Designing a minibinder against a Desulfitibacter tRNA-(guanine-N1)-methyltransferase

The site on this Desulfitibacter tRNA-(guanine-N1)-methyltransferase poses a mixed chemical problem. Aromatic and aliphatic side chains lie among acidic and basic ones, so a binder must cover greasy surface without stranding the charges beside it. Every structure and every effect on binding described here is calculated, not measured.

Target sequence: MKVTDEKSLVEKVPFRAKIDGEPIIIIKVEDELFALHNQCPHLGCALHKGELEGYFLKCPCHDWIFDIRTGEFIDATEIKLPLYQTKIEEGTVYIFKEGRVD

Starting binder: PPPEVPKLEIKIYKKMIKRAAELREELRNDPDAEDYREILLLFNFKKKAIARQFRRYIKALGPGNPIIIELREMLARVGIVP

In silico complex, binder last:
Amino acid sequence: MKVTDEKSLVEKVPFRAKIDGEPIIIIKVEDELFALHNQCPHLGCALHKGELEGYFLKCPCHDWIFDIRTGEFIDATEIKLPLYQTKIEEGTVYIFKEGRVD
Amino acid sequence: PPPEVPKLEIKIYKKMIKRAAELREELRNDPDAEDYREILLLFNFKKKAIARQFRRYIKALGPGNPIIIELREMLARVGIVP
């Protein structure tokens, strides 16, 4: 699924998008792209409103911290955010659900 | 009166405290680690989260609540000042 131009992504600024009606965020860190579900698994708070430090995204409601590289809640790694595959082709950013290739 | 904070939330908060103590020990034991900067960043980020959440619990439960007393002791043991 085409989401945006790569030039629209700002370092460490969550970019909001949707896949099949599901809210997602795309985060650029050091020229890498990470796409994650935009809902904290705790109580559903929007993660794009949270603070980002390095690869760590903090939910603004109860301060759960997730590693955006794995989706894992750092204090209980069995709790994970859904991740989405990203692809850049000719300056265009695409996002896919797991197992999908375009 | 019963606490207004779910038991699961307190259980996870205690894990947050223990994990922060582990990160501090990693920093002490290996100051030359290649990922030292990332661990330090994470440790400081977790300290801020822990402190903010503790203030929220005090407001919800009151400073004399047995849960707050226990959490304060845990924080002191690991050297985190809320």
């Amino acid at each position: 699924m085409k989401v945006t131009d790569e030039k629209s992504l700002v370092e460490k600024v969550p970019f909001r998008a949707k896949i099949d009606g599901e809210p997602i965020i795309i985060i650029k860190v050091e020229d890498e792209l990470f796409a994650l579900h935009n809902q904290c698994p705790h109580l559903g708070c929007a993660l794009h409103k949270g603070e980002l430090e390095g690869y760590f995204l903090k939910c603004p409601c109860h301060d759960w911290i997730f590693d955006i590289r794995t989706g894992e809640f750092i204090d209980a790694t069995e709790i994970k955010l859904p991740l989405y595959q990203t692809k850049i082709e000719e300056g265009t950013v695409y996002i896919f659900k797991e197992g999908r290739v375009d | 009166p019963p606490p207004e904070v779910p038991k699961l939330e307190i259980k996870i908060y205690k894990k947050m405290i223990k994990r922060a103590a582990e990160l501090r020990e990693e920093l002490r034991n290996d100051p030359d680690a290649e990922d030292y900067r990332e661990i330090l960043l994470l440790f400081n980020f977790k300290k801020k989260a822990i402190a903010r959440q503790f203030r929220r619990y005090i407001k919800a439960l009151g400073p004399g609540n047995p849960i707050i007393i226990e959490l304060r002791e845990m924080l002191a043991r690991v050297g985190i000042v809320p």

The 82-residue binder meets the site with two helices. Swapped residues always belong to the binder, and the partners they touch belong to the target. Each candidate is made from, and compared with, the best design so far.

What does Arg52Lys do? In helix 2, Arg52 packs against Asp63, forms a salt bridge with it and hydrogen-bonds to the Pro60 backbone.

Prediction: The candidate ranks worse and is dropped. Lysine keeps only the salt bridge, suggesting that a snug fit against Asp63 matters beyond charge.

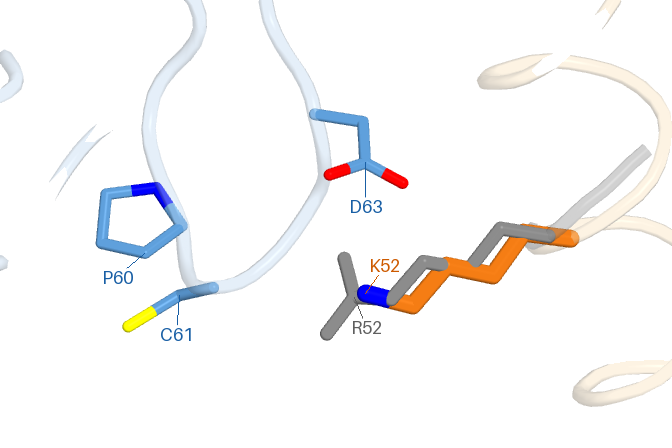
Arg52Lys near Pro60, Cys61 and Asp63, with the old side chain gray, the new one orange and target residues blue. The close-ups each come from a single predicted structure, whose polar contacts are dashed; a bond that most other predictions lack is treated as absent in the text.

How do Met16Arg, Phe45Asp and Ala49Trp fare together? Met16, in helix 1, touches Asp75. In helix 2, Phe45 lies across Glu51, Glu53, Phe56, Lys58 and Ile65, and Ala49 meets Asp63.

Prediction: They rank far worse, and no reliable complex emerges. Aspartate replaces a broad ring with negative charge near glutamates, and tryptophan may not fit, but the blame cannot be divided.

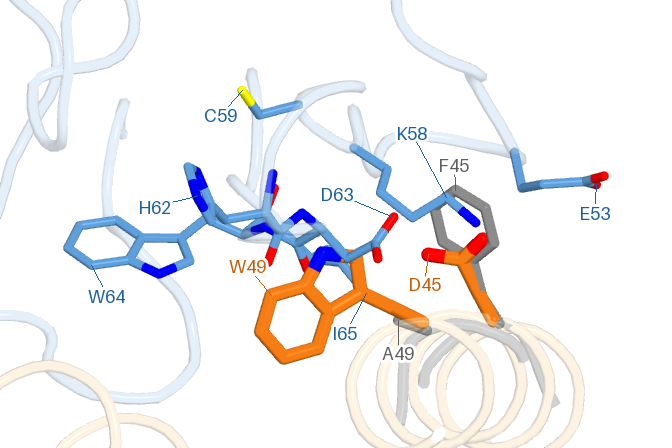
Phe45Asp and Ala49Trp laid onto the earlier design's pose, near Glu53, Lys58, Asp63 and Ile65.

What about Ile12Gly with Phe45Ile? Ile12, in helix 1, rests on Trp64 and Phe73, while Phe45 covers the patch around Phe56.

Prediction: Predicted binding is far weaker, with the binder's placement uncertain. Both helices probably lose hydrophobic coverage, and glycine also tends to loosen a helix.

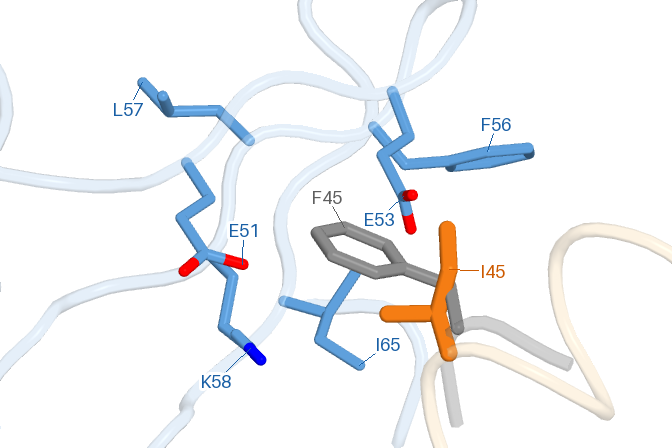
Phe45Ile beside Glu51, Glu53, Phe56, Lys58 and Ile65.

What follows from Met16Arg, Leu41Arg and Lys46Met? Met16 touches Asp75. In helix 2, Leu41 contacts Glu53 and Phe56, and Lys46 lies on Ile74 while pairing with Asp75.

Prediction: This candidate badly underperforms in silico. Arg16 gains a salt bridge to Asp75 and a hydrogen bond to the Asp63 backbone. Arg41 pairs with Glu53 but leaves Phe56 and approaches the target's like-charged Lys12, while Met46 retains only Ile74. The binder's Lys48 and Gln53 also lose their partners, so the new ion pairs apparently cannot repay the disruption.

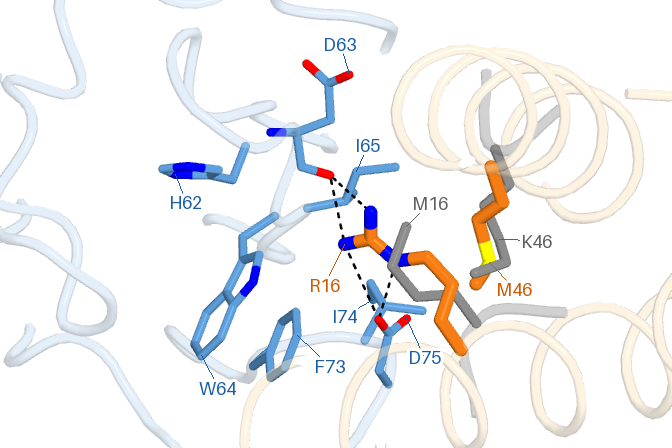
Met16Arg and Lys46Met near Asp63, Ile74 and Asp75.

How does Glu38Tyr with Leu42Arg compare? In helix 2, Glu38 touches Phe56 and forms a salt bridge with Arg69, and Leu42 nestles against Phe56 and Ile74.

Prediction: The pair is far inferior by the score and yields no dependable pose. Tyrosine cannot keep the salt bridge, and arginine likely suits the greasy patch poorly.

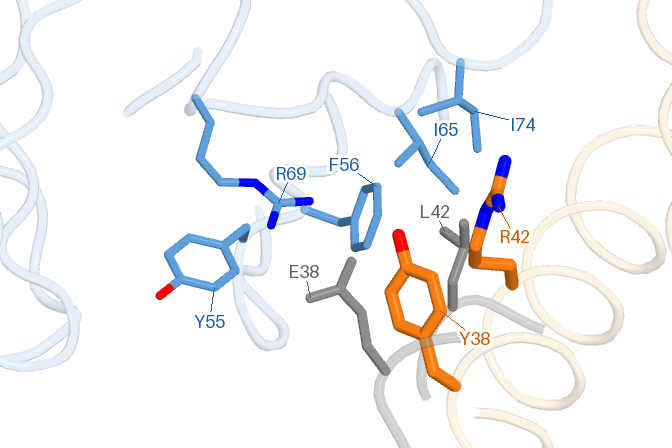
Glu38Tyr and Leu42Arg near Phe56, Arg69 and Ile74.

What happens with Arg19Tyr, Leu42Phe and Arg56Thr? Arg19, in helix 1, leans on Asp75. Leu42 contacts Phe56 and Ile74, and Arg56, in helix 2, only grazes His62.

Prediction: The design ranks far worse, its docking unresolved. Phenylalanine may be the wrong shape for leucine's place, although either arginine's removal could contribute.

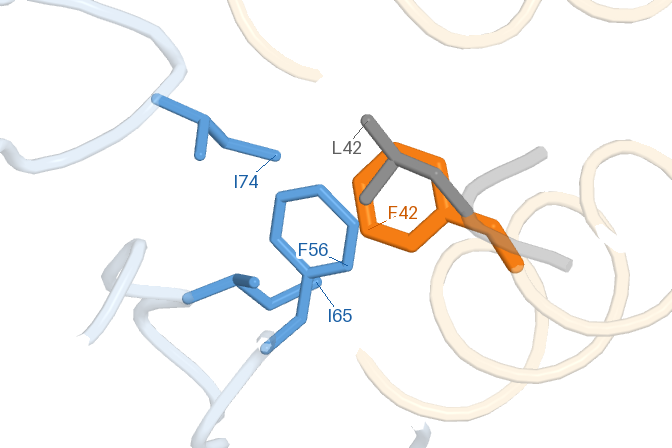
Leu42Phe beside Phe56, Ile65 and Ile74.

What of Met16Lys, Leu42Thr and Lys46Trp? Met16 and Lys46 both meet Asp75, Leu42 and Lys46 both meet Ile74, and Leu42 also reaches Phe56.

Prediction: The set is predicted to be strongly deleterious, leaving no trustworthy interface. Plausibly, threonine is too short and polar, while tryptophan trades an ion pair for bulk.

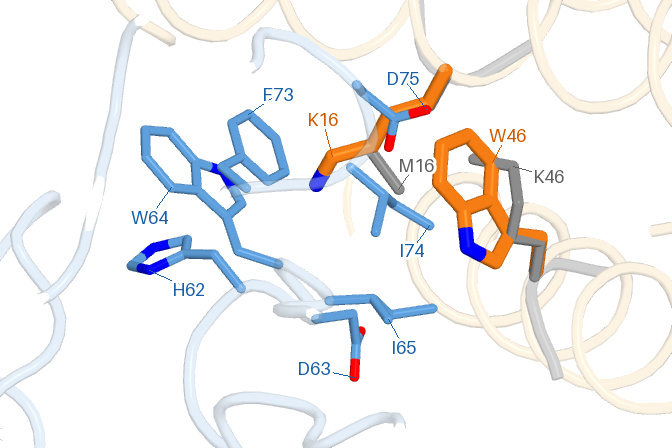
Lys46Trp and Met16Lys laid onto the earlier design's pose, near Phe73, Ile74 and Asp75.

How does Arg52His do? Nothing has been kept yet, so Arg52 still engages Asp63 and the Pro60 backbone.

Prediction: It ranks better and becomes the best design so far. Histidine hydrogen-bonds to Asp63 and packs against it, as lysine did not. A compact polar ring seems to suit this spot, with neither the salt bridge nor the Pro60 bond required.

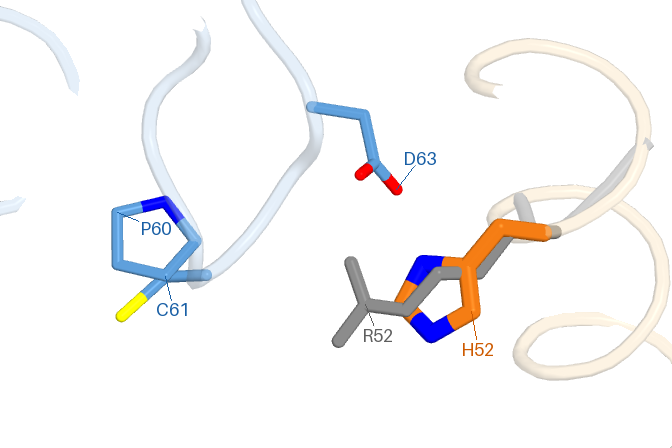
Arg52His near Pro60, Cys61 and Asp63.

What comes of Leu41Ile, Leu42Phe and Phe45Leu? The original residues all touch Phe56, with Leu41 also on Glu53, Leu42 on Ile74 and Phe45 spanning Glu51 to Ile65.

Prediction: Predicted binding is much weaker, and no convincing complex forms. All three positions remain hydrophobic, which suggests that shape matters too.

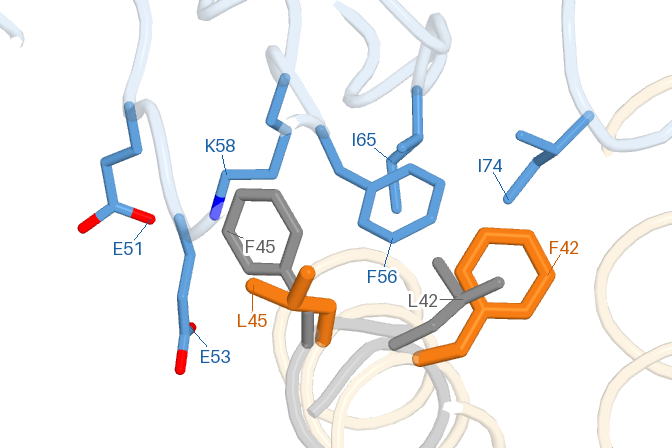
Phe45Leu and Leu42Phe near Phe56, Lys58, Ile65 and Ile74.

What is the effect of Met16Glu with Lys48Tyr? Met16 sits against Asp75, and Lys48, in helix 2, forms a salt bridge with Glu51.

Prediction: The candidate ranks far worse, without a settled binding mode. Glutamate probably repels Asp75, and tyrosine forfeits the pairing with Glu51.

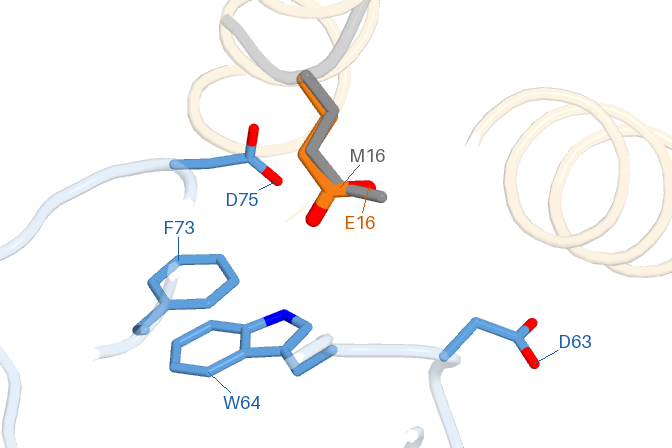
Met16Glu near Asp63, Trp64, Phe73 and Asp75.

How do Glu9Tyr and Ala49Phe perform? Glu9, in helix 1, touches His42, and Ala49 lies against Asp63.

Prediction: They underperform severely in silico, and the pose is uncertain. Alanine's place may have no room for a ring, though the Glu9 swap could share responsibility.

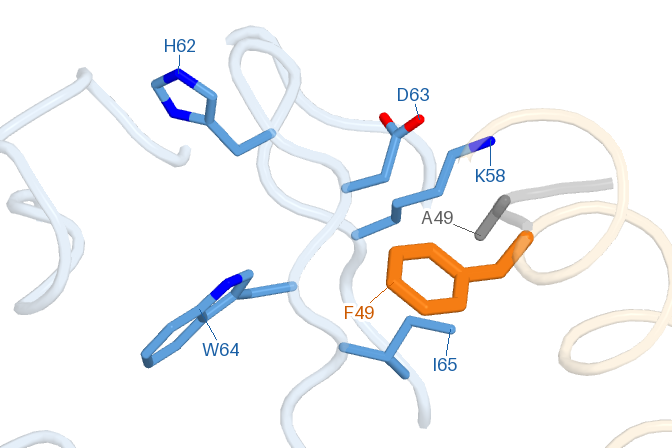
Ala49Phe near Lys58, His62, Asp63 and Ile65.

What about Phe45Val, Ala49Gly and Arg56Asn? Phe45 covers the Phe56 patch and Ala49 meets Asp63. In the current design, Arg56 touches Cys61 and hydrogen-bonds to its backbone.

Prediction: By the score this is far inferior, with no credible placement. Smaller side chains likely leave gaps, and glycine may weaken the helix.

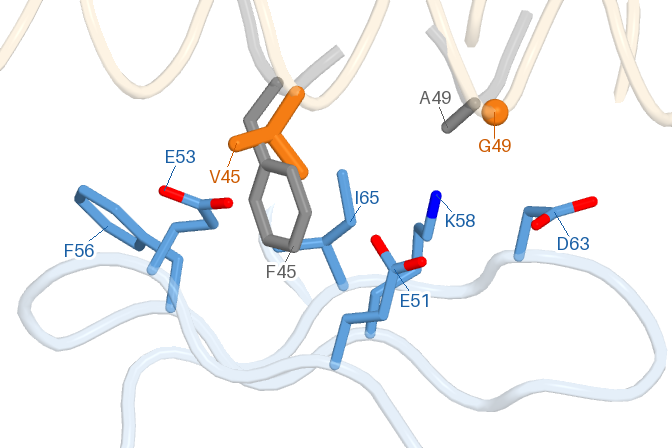
Phe45Val and Ala49Gly near Phe56, Lys58, Asp63 and Ile65.

Where do Ala49Tyr, His52Ile and Gln53Val lead? Ala49 and His52 contact Asp63, the latter with a hydrogen bond, and Gln53, in helix 2, rests on His62.

Prediction: The trio ranks far worse and cannot be placed reliably. Tyrosine may crowd position 49, and isoleucine's side chain cannot hydrogen-bond to Asp63. Valine's role is not separable here.

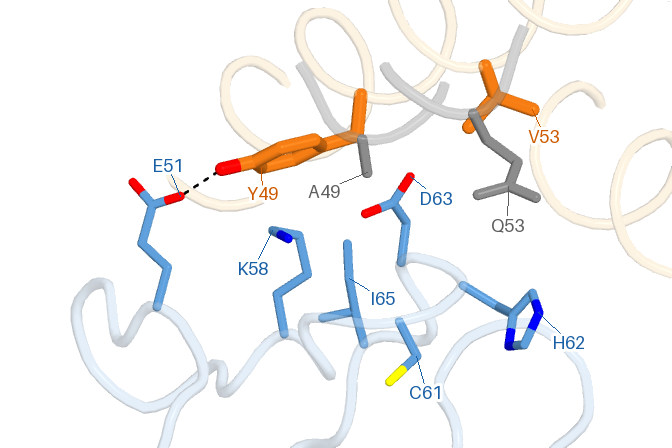
Ala49Tyr and Gln53Val near Lys58, His62 and Asp63.

What does Asp32Glu do? Asp32 sits in a binder loop with no lasting target contact.

Prediction: The swap is predicted to be about neutral and is not kept. Glutamate preserves the charge and likewise finds no steady partner.

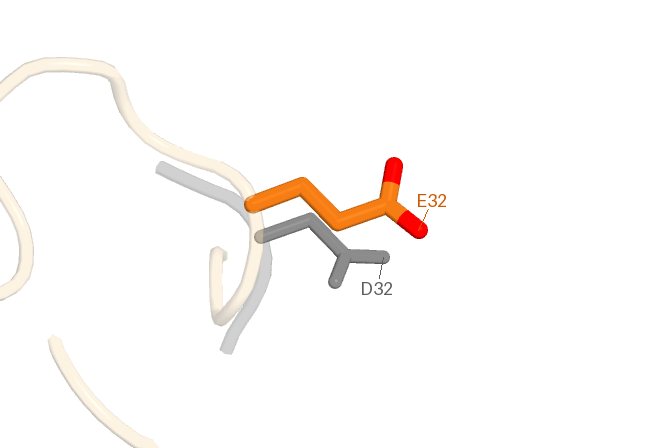
Asp32Glu, with no target residue close enough to be drawn.

How do Pro3Asn and Lys15Leu fare? Pro3, near the binder's N-terminus, has no steady partner. Lys15, in helix 1, now touches Asp75 and hydrogen-bonds to its backbone.

Prediction: The pair outperforms the best design so far in silico, and both swaps are carried forward. Asn3 makes no lasting contact, and Leu15 merely brushes Asp75 and Ala76. The contacts do not explain the gain.

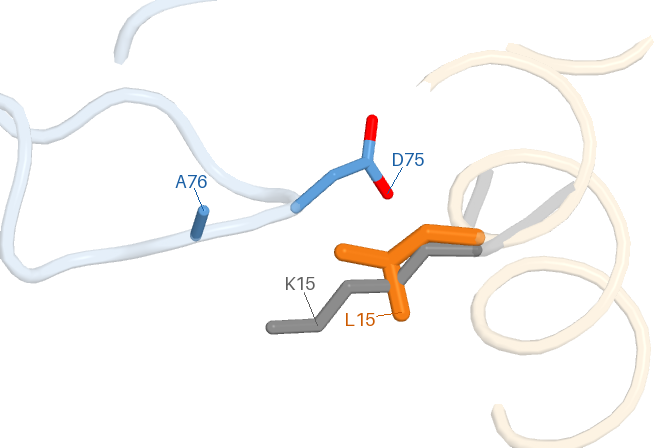
Lys15Leu beside Asp75 and Ala76.

What follows from Lys48Gly with His52Tyr? Lys48 pairs with Glu51, and His52 packs against and hydrogen-bonds to Asp63.

Prediction: Predicted binding is weaker, so neither is kept. Gly48 loses hold of the target and Tyr52 scarcely reaches Asp63. Either lost polar contact could account for the decline.

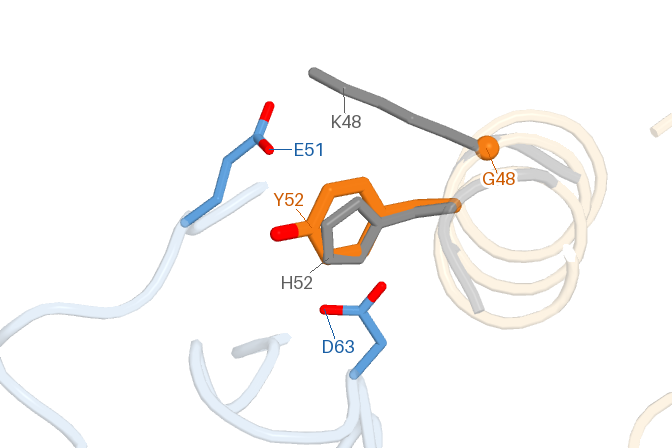
His52Tyr and Lys48Gly near Glu51 and Asp63.

What happens with Pro1Ser, Gln53Val and Arg56Met? Pro1 has no steady contact. Gln53 now touches His62 and Asp63, hydrogen-bonding to the latter, and Arg56 bonds to the Cys61 backbone.

Prediction: The combination is predicted to be beneficial and becomes the best design so far. Ser1 stays free, Val53 packs against Asp63 and Met56 skims Cys61 and His62. Elsewhere, the binder's Glu9 gains a hydrogen bond to His42. The binder may settle slightly differently, but no single swap can be credited.

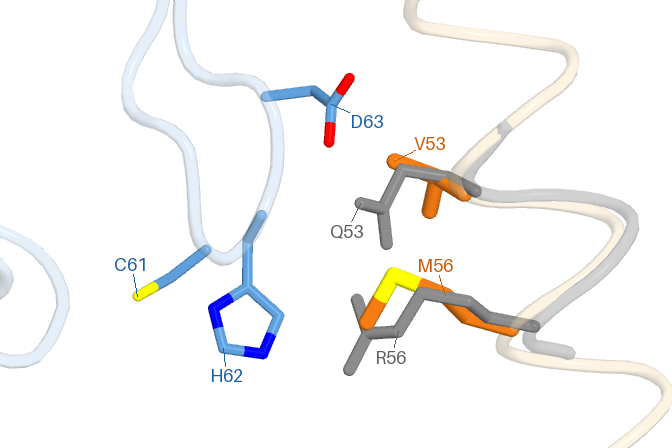
Gln53Val and Arg56Met near Cys61, His62 and Asp63.

How do Leu15Asn, Met16Lys and Arg19Tyr compare? Leu15 brushes Asp75 and Ala76, while Met16 and Arg19 lie against Asp75.

Prediction: They rank far worse and are discarded. Lys16 adds a salt bridge to Asp75 and Tyr19 still touches it, but Asn15 loses contact. The binder's Glu9 and Ile12 also stop packing against His42 and Phe73, respectively, hinting that helix 1 shifts.

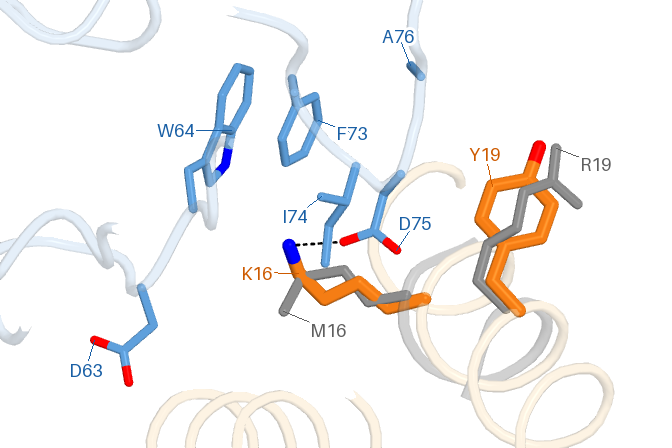
Met16Lys and Arg19Tyr near Phe73, Asp75 and Ala76.

The overall best design carries Pro1Ser, Pro3Asn, Lys15Leu, Arg52His, Gln53Val and Arg56Met. It ranks far better than the start, with a confidently predicted interface.

Final binder: SPNEVPKLEIKIYKLMIKRAAELREELRNDPDAEDYREILLLFNFKKKAIAHVFRMYIKALGPGNPIIIELREMLARVGIVP

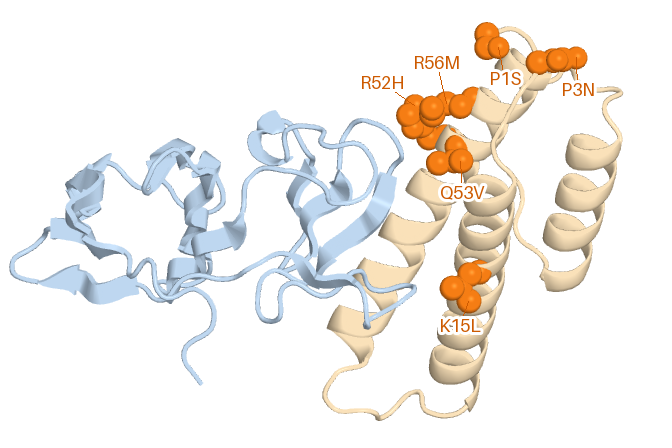
The whole final complex, with the target pale blue, the binder pale orange and side chains that differ from the start as orange spheres.

For this target, the predictions favor a well-fitted hydrophobic core: the binder's Phe45, Leu41 and Leu42 around the target's Phe56, Ile65 and Ile74, and its Ile12 on Trp64 and Phe73. Around that core they favor retaining Glu38, Lys46 and Lys48 opposite the target's Arg69, Asp75 and Glu51, with Glu9 at His42 and Met16 and Arg19 against Asp75. At the target's Asp63, they favor a small Ala49 and a hydrogen-bonding His52, with Val53 accommodated alongside.

They disfavor shrinking Phe45, reshaping Leu42, putting rings at position 49 or charge at 16, and trading packing for extra salt bridges. These warnings come from combined swaps, so the best-isolated preference is at position 52, where histidine ranks above arginine and lysine below it.